A leucine exposed on a helix marks the middle of the binding site on this target, a SWIM-type domain-containing protein from Pentapetalae. All structures and outcomes described here were predicted by computation, and none was measured in an assay.

Target sequence: MSATSLVAETVWKSVESTRSVTQHQLSILHFLYGKNFERATKIVDQRGVKRISADPSGRYIFQVVGESRTKEDYYCFAENYCACYSFFYDIVNRREQLCCKHQLAARLAASLEACVEVKVTDEQLAQLLSKL

Starting nanobody sequence: EVQLVESGGGLVQPGGSLTLSCAASGSTSGRWVMAWYRQAPGKKRELVAGILRALITFYMDSVKGRFTISRDNAKNSVYLQMNSLRAEDTAVYYCAANEDGGRGDGDGYEYWGQGTLVTVSS

Here is the predicted structure of the unmutated complex.
Amino acid sequence: MSATSLVAETVWKSVESTRSVTQHQLSILHFLYGKNFERATKIVDQRGVKRISADPSGRYIFQVVGESRTKEDYYCFAENYCACYSFFYDIVNRREQLCCKHQLAARLAASLEACVEVKVTDEQLAQLLSKL
Amino acid sequence: EVQLVESGGGLVQPGGSLTLSCAASGSTSGRWVMAWYRQAPGKKRELVAGILRALITFYMDSVKGRFTISRDNAKNSVYLQMNSLRAEDTAVYYCAANEDGGRGDGDGYEYWGQGTLVTVSS
């Protein structure tokens, strides 16, 4: 594990546990992620991260608005970052910077309780996932 | 160039409330962080609250739950709602700002207002 990765996870774990962020923590994240962090904060600021939660299971995914001219949405899986990382890693090999900012936006919005909350049925979530 | 003008300071009793305003003017491609600092006599200036863009906020521990920072996108203004004021909140309050594309660290603000005095006293 690199020193940079350890610093990043330490900051994320703190933000997630307190559901708040300090000025110092924001400065560290900005330094580590650069323009992807700037773009992620813009997505969060525009309320572009939806948490789609299903009843009765409680399962959820994040839907993150795209900034391209097609305005296509991007989907991030919940708190299983290893699964989300593998999914984003495949997309990142094709569109590296775009995928990073969407993952950052979802994590930031969830950590700060800044998601747009959307409730669906388990059937609706399954139908959505079948088309991914 | 960004110019910052604070207003809303004054004398208030303990337990009272005040709203500070900071109007930003001048050319800007987008404001990165806007923040309130305060300085009491004989003490160093300290961060009170800040807002990154319009929605992402941060606070010093002693004001969490009592103070709220917000921003009016239309008026290019940031506000500090101060509730449950205490004697230790007495200070000159300063507005500070960075712009997009500049240094992104929160400790190095490029622009500062003149300050507005808040006195919390019986």

That leucine, target L26, lay against L52, I56 and F58 of the binder's CDR2 loop. From the same loop, R53 stretched along the target helix bearing E38, T41, K42 and D45, while the backbones of A54 and L55 hydrogen-bonded to target D45. CDR3 reached target Q23 through G106 and Y109. Each round made two substitutions in the incumbent, the best design so far, and they were carried forward only if the variant displaced it.

## Round 1: positions 58 and 106

F58H with G106N was predicted to impair binding severely. F58 had covered target T22, Q23 and L26, and the G106 backbone had bonded to target Q23, but the variant could not be placed reliably. Histidine may have been too polar for the leucine, although either substitution could have been responsible.

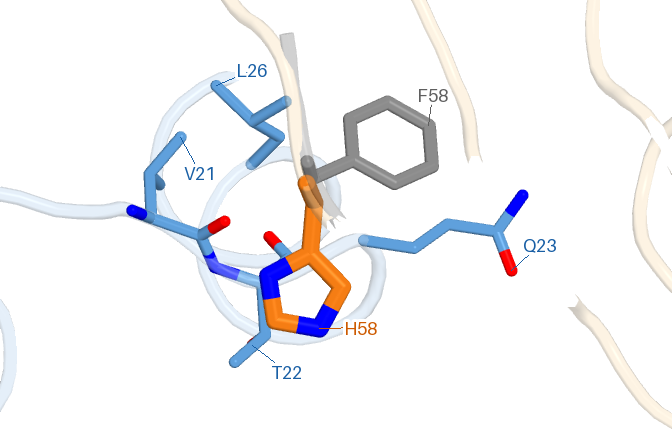
F58H near target T22, Q23 and L26, with the old side chain gray, the new one orange and target residues blue. In every panel, a dashed line is a polar contact in that particular model; the description keeps to bonds found in a majority of the models.

## Round 2: positions 32 and 33

W32N with V33L was expected to help, and this variant became the incumbent. In CDR1, W32 had rested on target H30 and E38, whereas N32 made no lasting contact, nor did either residue at position 33. The contacts did not explain the gain.

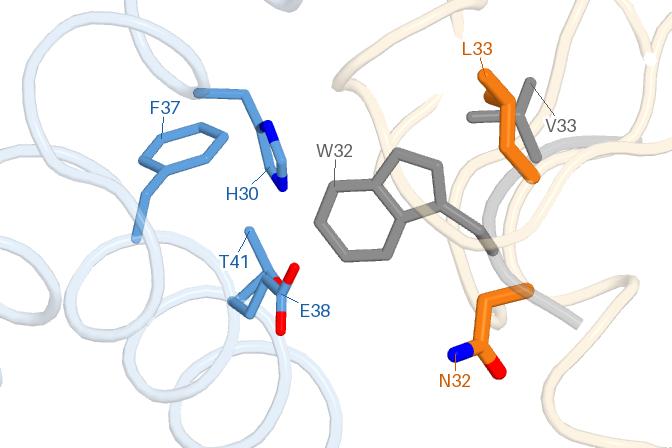
W32N and V33L with target H30, F37, E38 and T41.

## Round 3: positions 32 and 110

N32W with E110D reduced predicted binding. The restored tryptophan touched target H30, F37, E38 and T41, while position 110 stayed out of contact. Together with round 2, this suggested that tryptophan suited the spot poorly despite its contacts, though neither round isolated it.

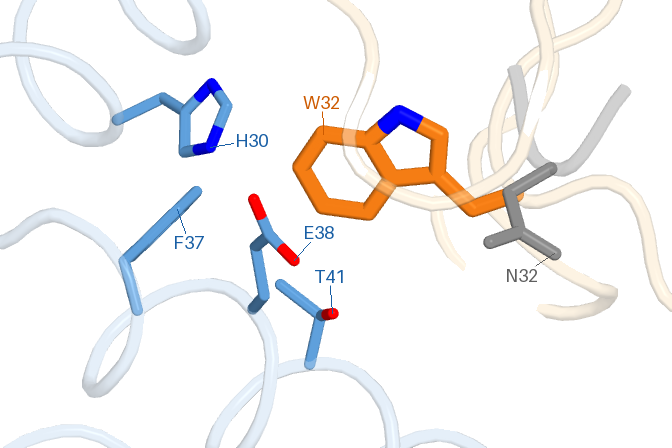
N32W beside target H30, F37, E38 and T41.

## Round 4: positions 52 and 53

L52N with R53T was predicted to destabilize the complex greatly, and no dependable pose emerged. L52 had lain against target L26 and T41, and R53 had hydrogen-bonded to target T41 and the E38 backbone. Short polar replacements probably lacked both the nonpolar surface and the reach.

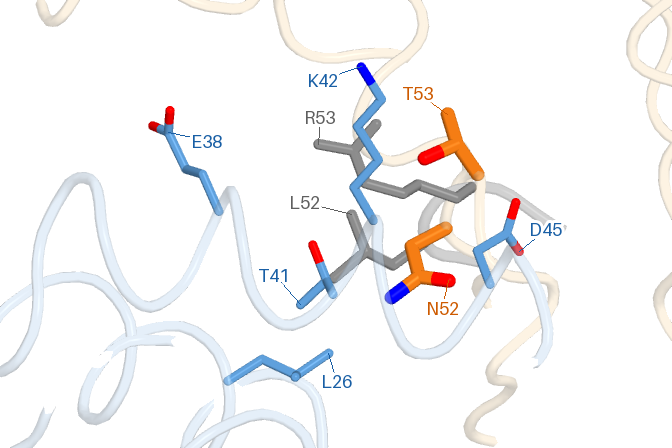
L52N and R53T with target L26, E38, T41 and D45.

## Round 5: positions 58 and 100

The F58P, D100E variant was expected to be a far weaker binder, and its placement was uncertain. Proline removed the ring from target L26 and may have distorted the backbone. D100 had touched target H30 close to the like-charged E38, and glutamate preserved that negative charge.

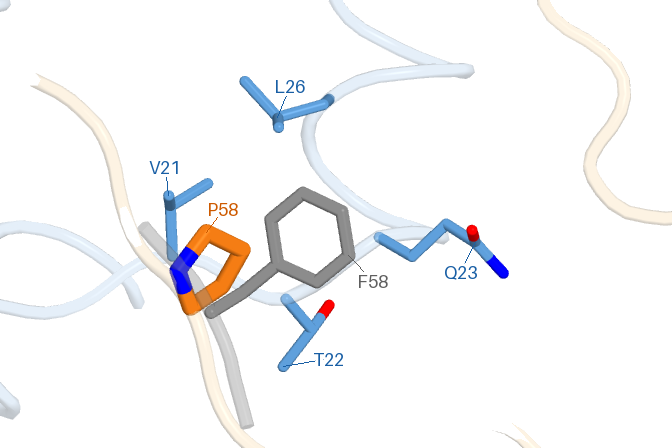
F58P near target V21, T22, Q23 and L26.

## Round 6: positions 102 and 109

With G102L and Y109L, predicted binding was sharply reduced. G102 had only grazed target H30, whereas Y109 had leaned on target Q23 and hydrogen-bonded to it. Losing the tyrosine hydroxyl was a plausible cause, but there was no trustworthy pose to inspect.

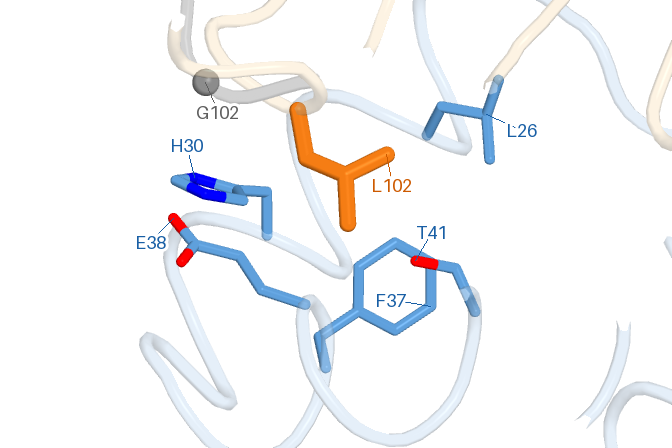
G102L near target L26, H30 and F37.

## Round 7: positions 100 and 102

D100R with G102F left predicted binding essentially unchanged, so the incumbent stayed. F102 gained packing against target L26, S27 and H30. R100 removed the negative charge near target E38 but lost the aspartate's contact with target H30, so gains and losses may have cancelled.

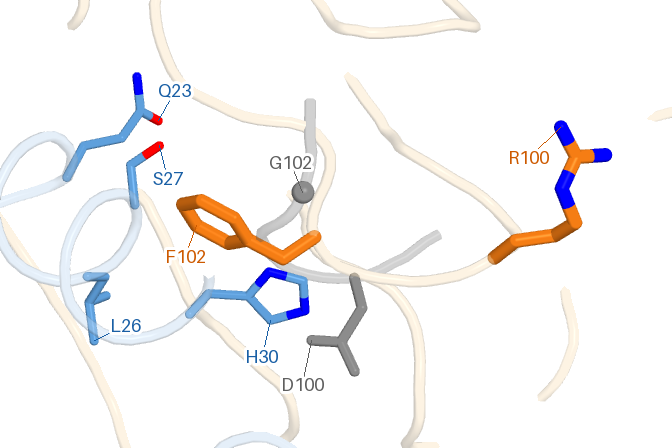
G102F and D100R with target Q23, L26, S27 and H30.

## Round 8: positions 53 and 106

R53K with G106A was expected to hurt. Lysine still lay along target T41, K42 and D45 and formed a salt bridge with E38, but arginine's hydrogen bonds vanished, as did the faint contact of G106 with target Q23. Positive charge alone apparently could not replace the branched guanidinium group, though alanine may have contributed.

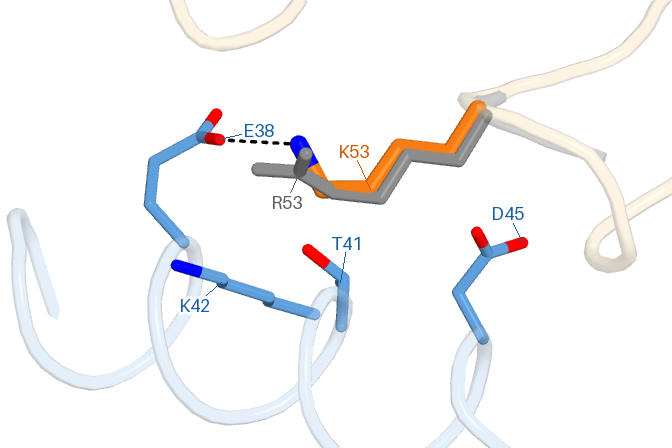
R53K beside target E38, T41, K42 and D45.

## Round 9: positions 56 and 101

I56Y with G101I was predicted to impair binding greatly, leaving no well-defined complex. I56 had nestled among target L26, T41 and L112, where tyrosine may have been too bulky. The CDR3 substitution could also have disturbed the bond from the G101 backbone to target S27.

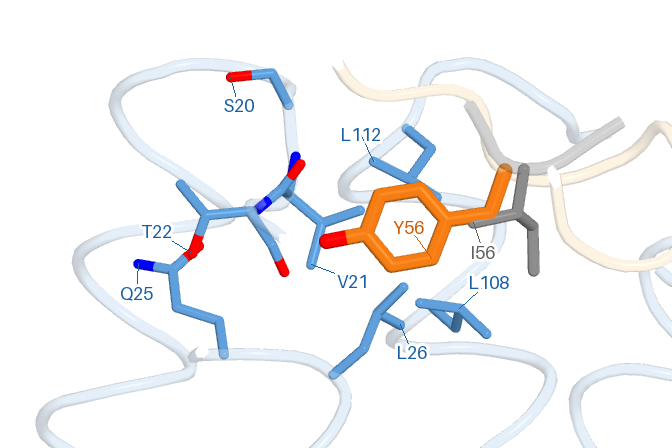
I56Y among target V21, L26, L108 and L112.

## Round 10: positions 54 and 108

Predicted binding fell steeply with A54T and G108A, and the binder's position became unclear. The A54 backbone had bonded to target D45, while G108 had no stable contact. Threonine may have crowded the CDR2 turn, or alanine may have restricted the shape of CDR3.

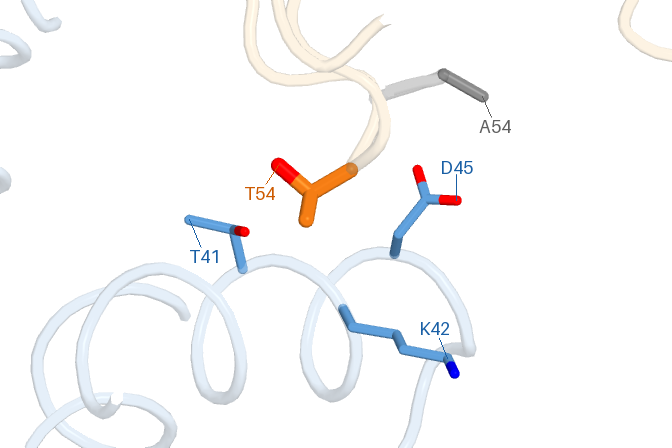
A54T near target T41, K42 and D45.

## Round 11: positions 101 and 109

G101D with Y109L was expected to hurt badly. The original residues had hydrogen-bonded to target S27 and Q23, respectively, and the variant gave no credible pose. The tyrosine was again missing, and the new aspartate may also have been repelled by target E38.

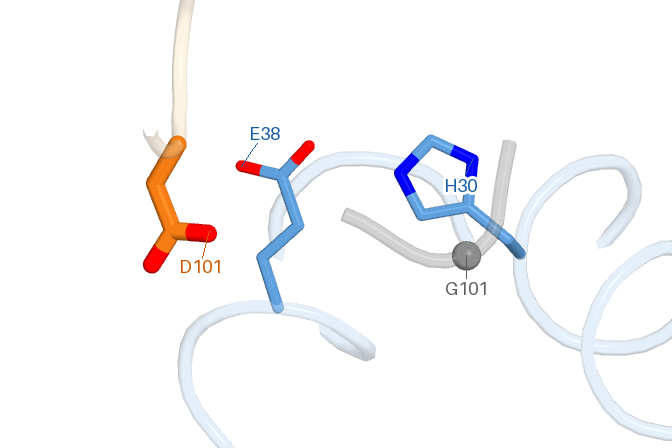
G101D near target H30 and E38.

## Round 12: positions 52 and 106

L52D with G106M was predicted to destabilize the complex severely, and its geometry was unresolved. Burying a carboxylate where leucine had met target L26 and T41 would probably be costly. Methionine also added bulk where glycine had just brushed target Q23.

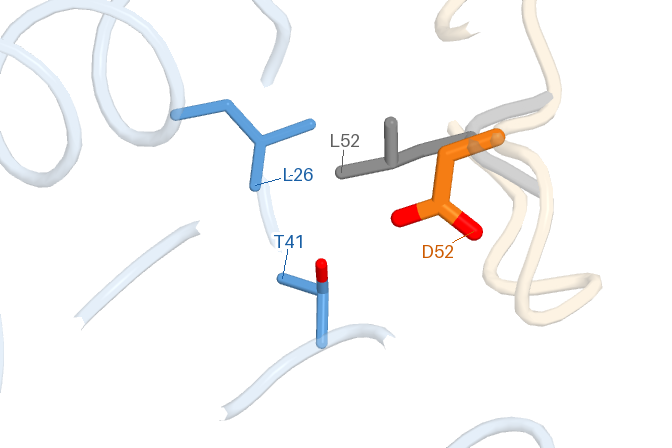
L52D beside target L26 and T41.

## Round 13: positions 58 and 109

F58Q and Y109T were expected to make a much weaker binder. Both rings had lain against target Q23, with F58 extending to target T22 and L26. Smaller polar side chains presumably could not cover that surface, and no convincing arrangement was found.

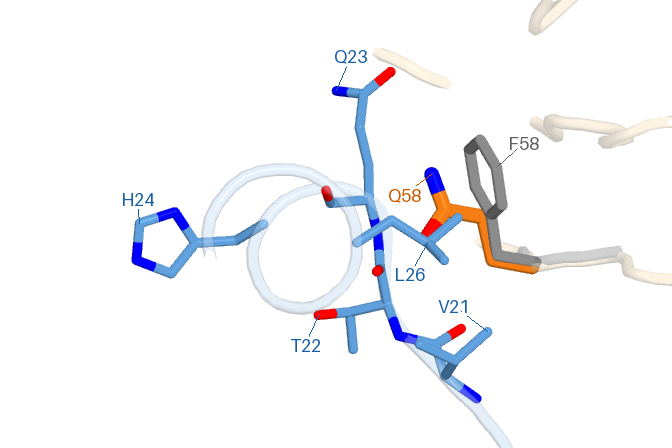
F58Q near target T22, Q23, H24 and L26.

## Round 14: positions 53 and 104

R53E with G104S greatly reduced predicted binding and left the pose in doubt. Glutamate lacked arginine's hydrogen-bond donors and brought a probably unfavorable charge toward target E38 and D45. Serine may also have upset the bond from the G104 backbone to target Q23.

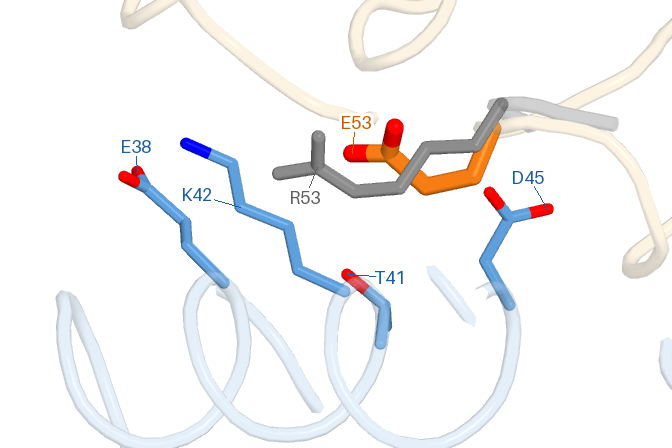
R53E with target E38, T41, K42 and D45.

## Round 15: positions 52 and 56

L52V with I56T was predicted to impair binding heavily, with no reliable fit to the target. Both original side chains had pressed on target L26 and T41. Valine is shorter than leucine and threonine more polar than isoleucine, suggesting that this patch needed full hydrophobic coverage.

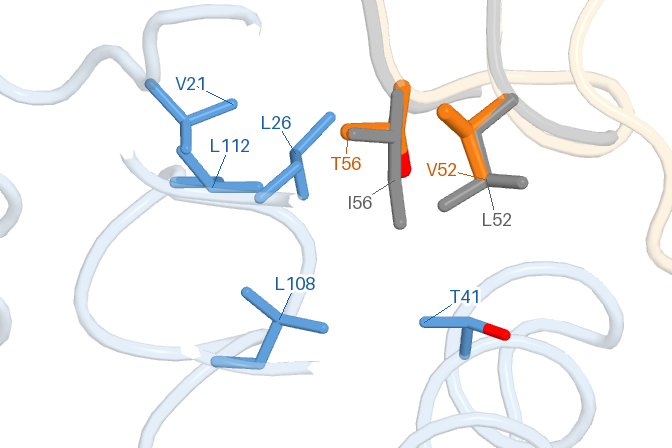
I56T and L52V among target L26, T41, L108 and L112.

## Round 16: positions 101 and 104

G101L with G104Q was predicted to improve binding, giving a new incumbent. L101 exchanged a backbone bond to target S27 for packing against target L26, H30 and F37. Q104 lost the backbone bond to target Q23 and merely skimmed it, while binder I56 gained contact with target V44. The added nonpolar burial plausibly outweighed the lost bonds.

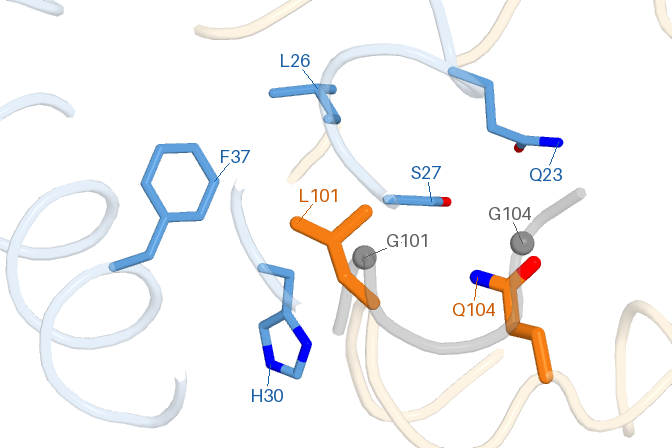
G101L and G104Q with target Q23, L26, S27, H30 and F37.

## Round 17: positions 58 and 101

With F58T and L101T, predicted binding was far below that of the new incumbent, and no pose was well supported. Both replaced residues had covered target L26, and L101 had also reached target H30 and F37. Threonine was probably too small and polar at one or both positions.

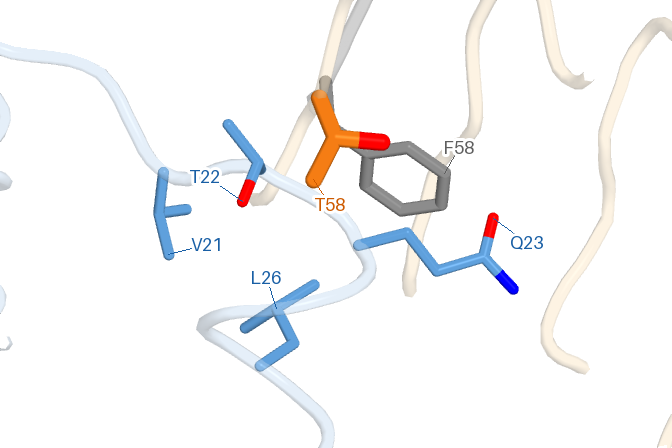
F58T near target V21, T22, Q23 and L26.

## Round 18: positions 102 and 110

G102F with E110D was predicted to stabilize the complex, and both substitutions were kept. Where glycine had hardly met target H30, F102 spread over target Q23, L26, S27 and H30, and its backbone bonded to that histidine. Position 110 still made no lasting contact.

Elsewhere, binder L52 gained contact with target L26 and F37, and R53 recovered its bond to the target E38 backbone. Binder D100 no longer sat near target E38, and L101 left target L26. The ring seemed the likelier cause of the gain, although it had brought none in round 7, with a different partner substitution and loop sequence.

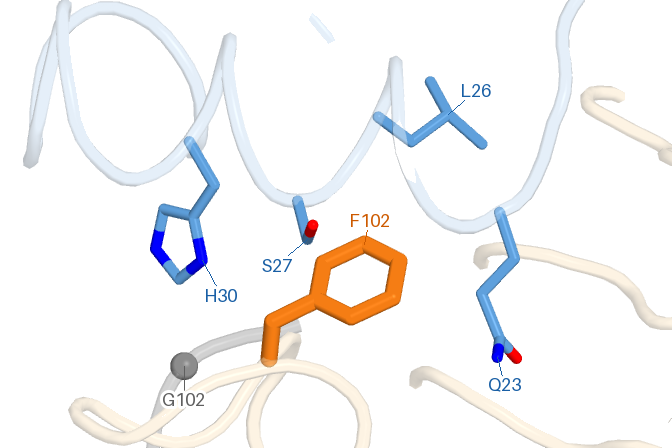
G102F beside target Q23, L26, S27 and H30.

## What the predictions favor

The round 18 variant was the best overall. It carried W32N, V33L, G101L, G102F, G104Q and E110D, and was expected to be a far stronger binder than the start.

Final sequence: EVQLVESGGGLVQPGGSLTLSCAASGSTSGRNLMAWYRQAPGKKRELVAGILRALITFYMDSVKGRFTISRDNAKNSVYLQMNSLRAEDTAVYYCAANEDLFRQDGDGYDYWGQGTLVTVSS

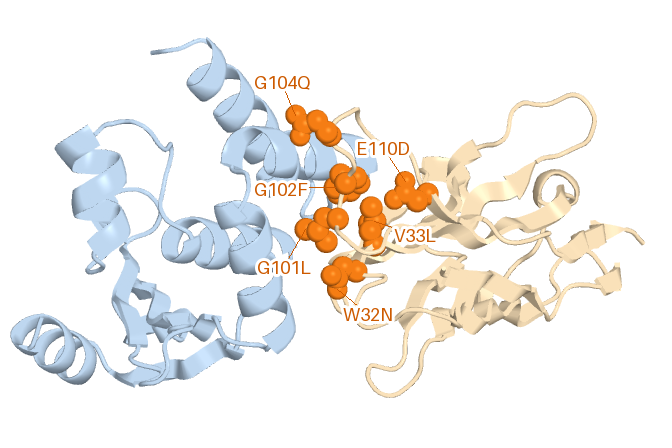
The final complex, with the target pale blue, the binder pale orange and side chains that differ from the start as orange spheres.

The predictions favored a hydrophobic cover for target L26, built from aliphatic L52 and I56 and aromatic F58. CDR3 extended it, with L101 against target F37 and E38 and F102 over target S27 and H30. At the rim, the preferred designs kept arginine at 53 for target T41 and the E38 backbone, the A54 and L55 backbones for target D45, and Y109 for target Q23, joined in the final model by framework Y37.

Because substitutions came in pairs, the warnings are inferences. The predictions argued against smaller or more polar residues at binder positions 52, 56 and 58, extra bulk at 54 or 56, tryptophan at 32, loss of the tyrosine at 109, and replacement of R53, even by lysine.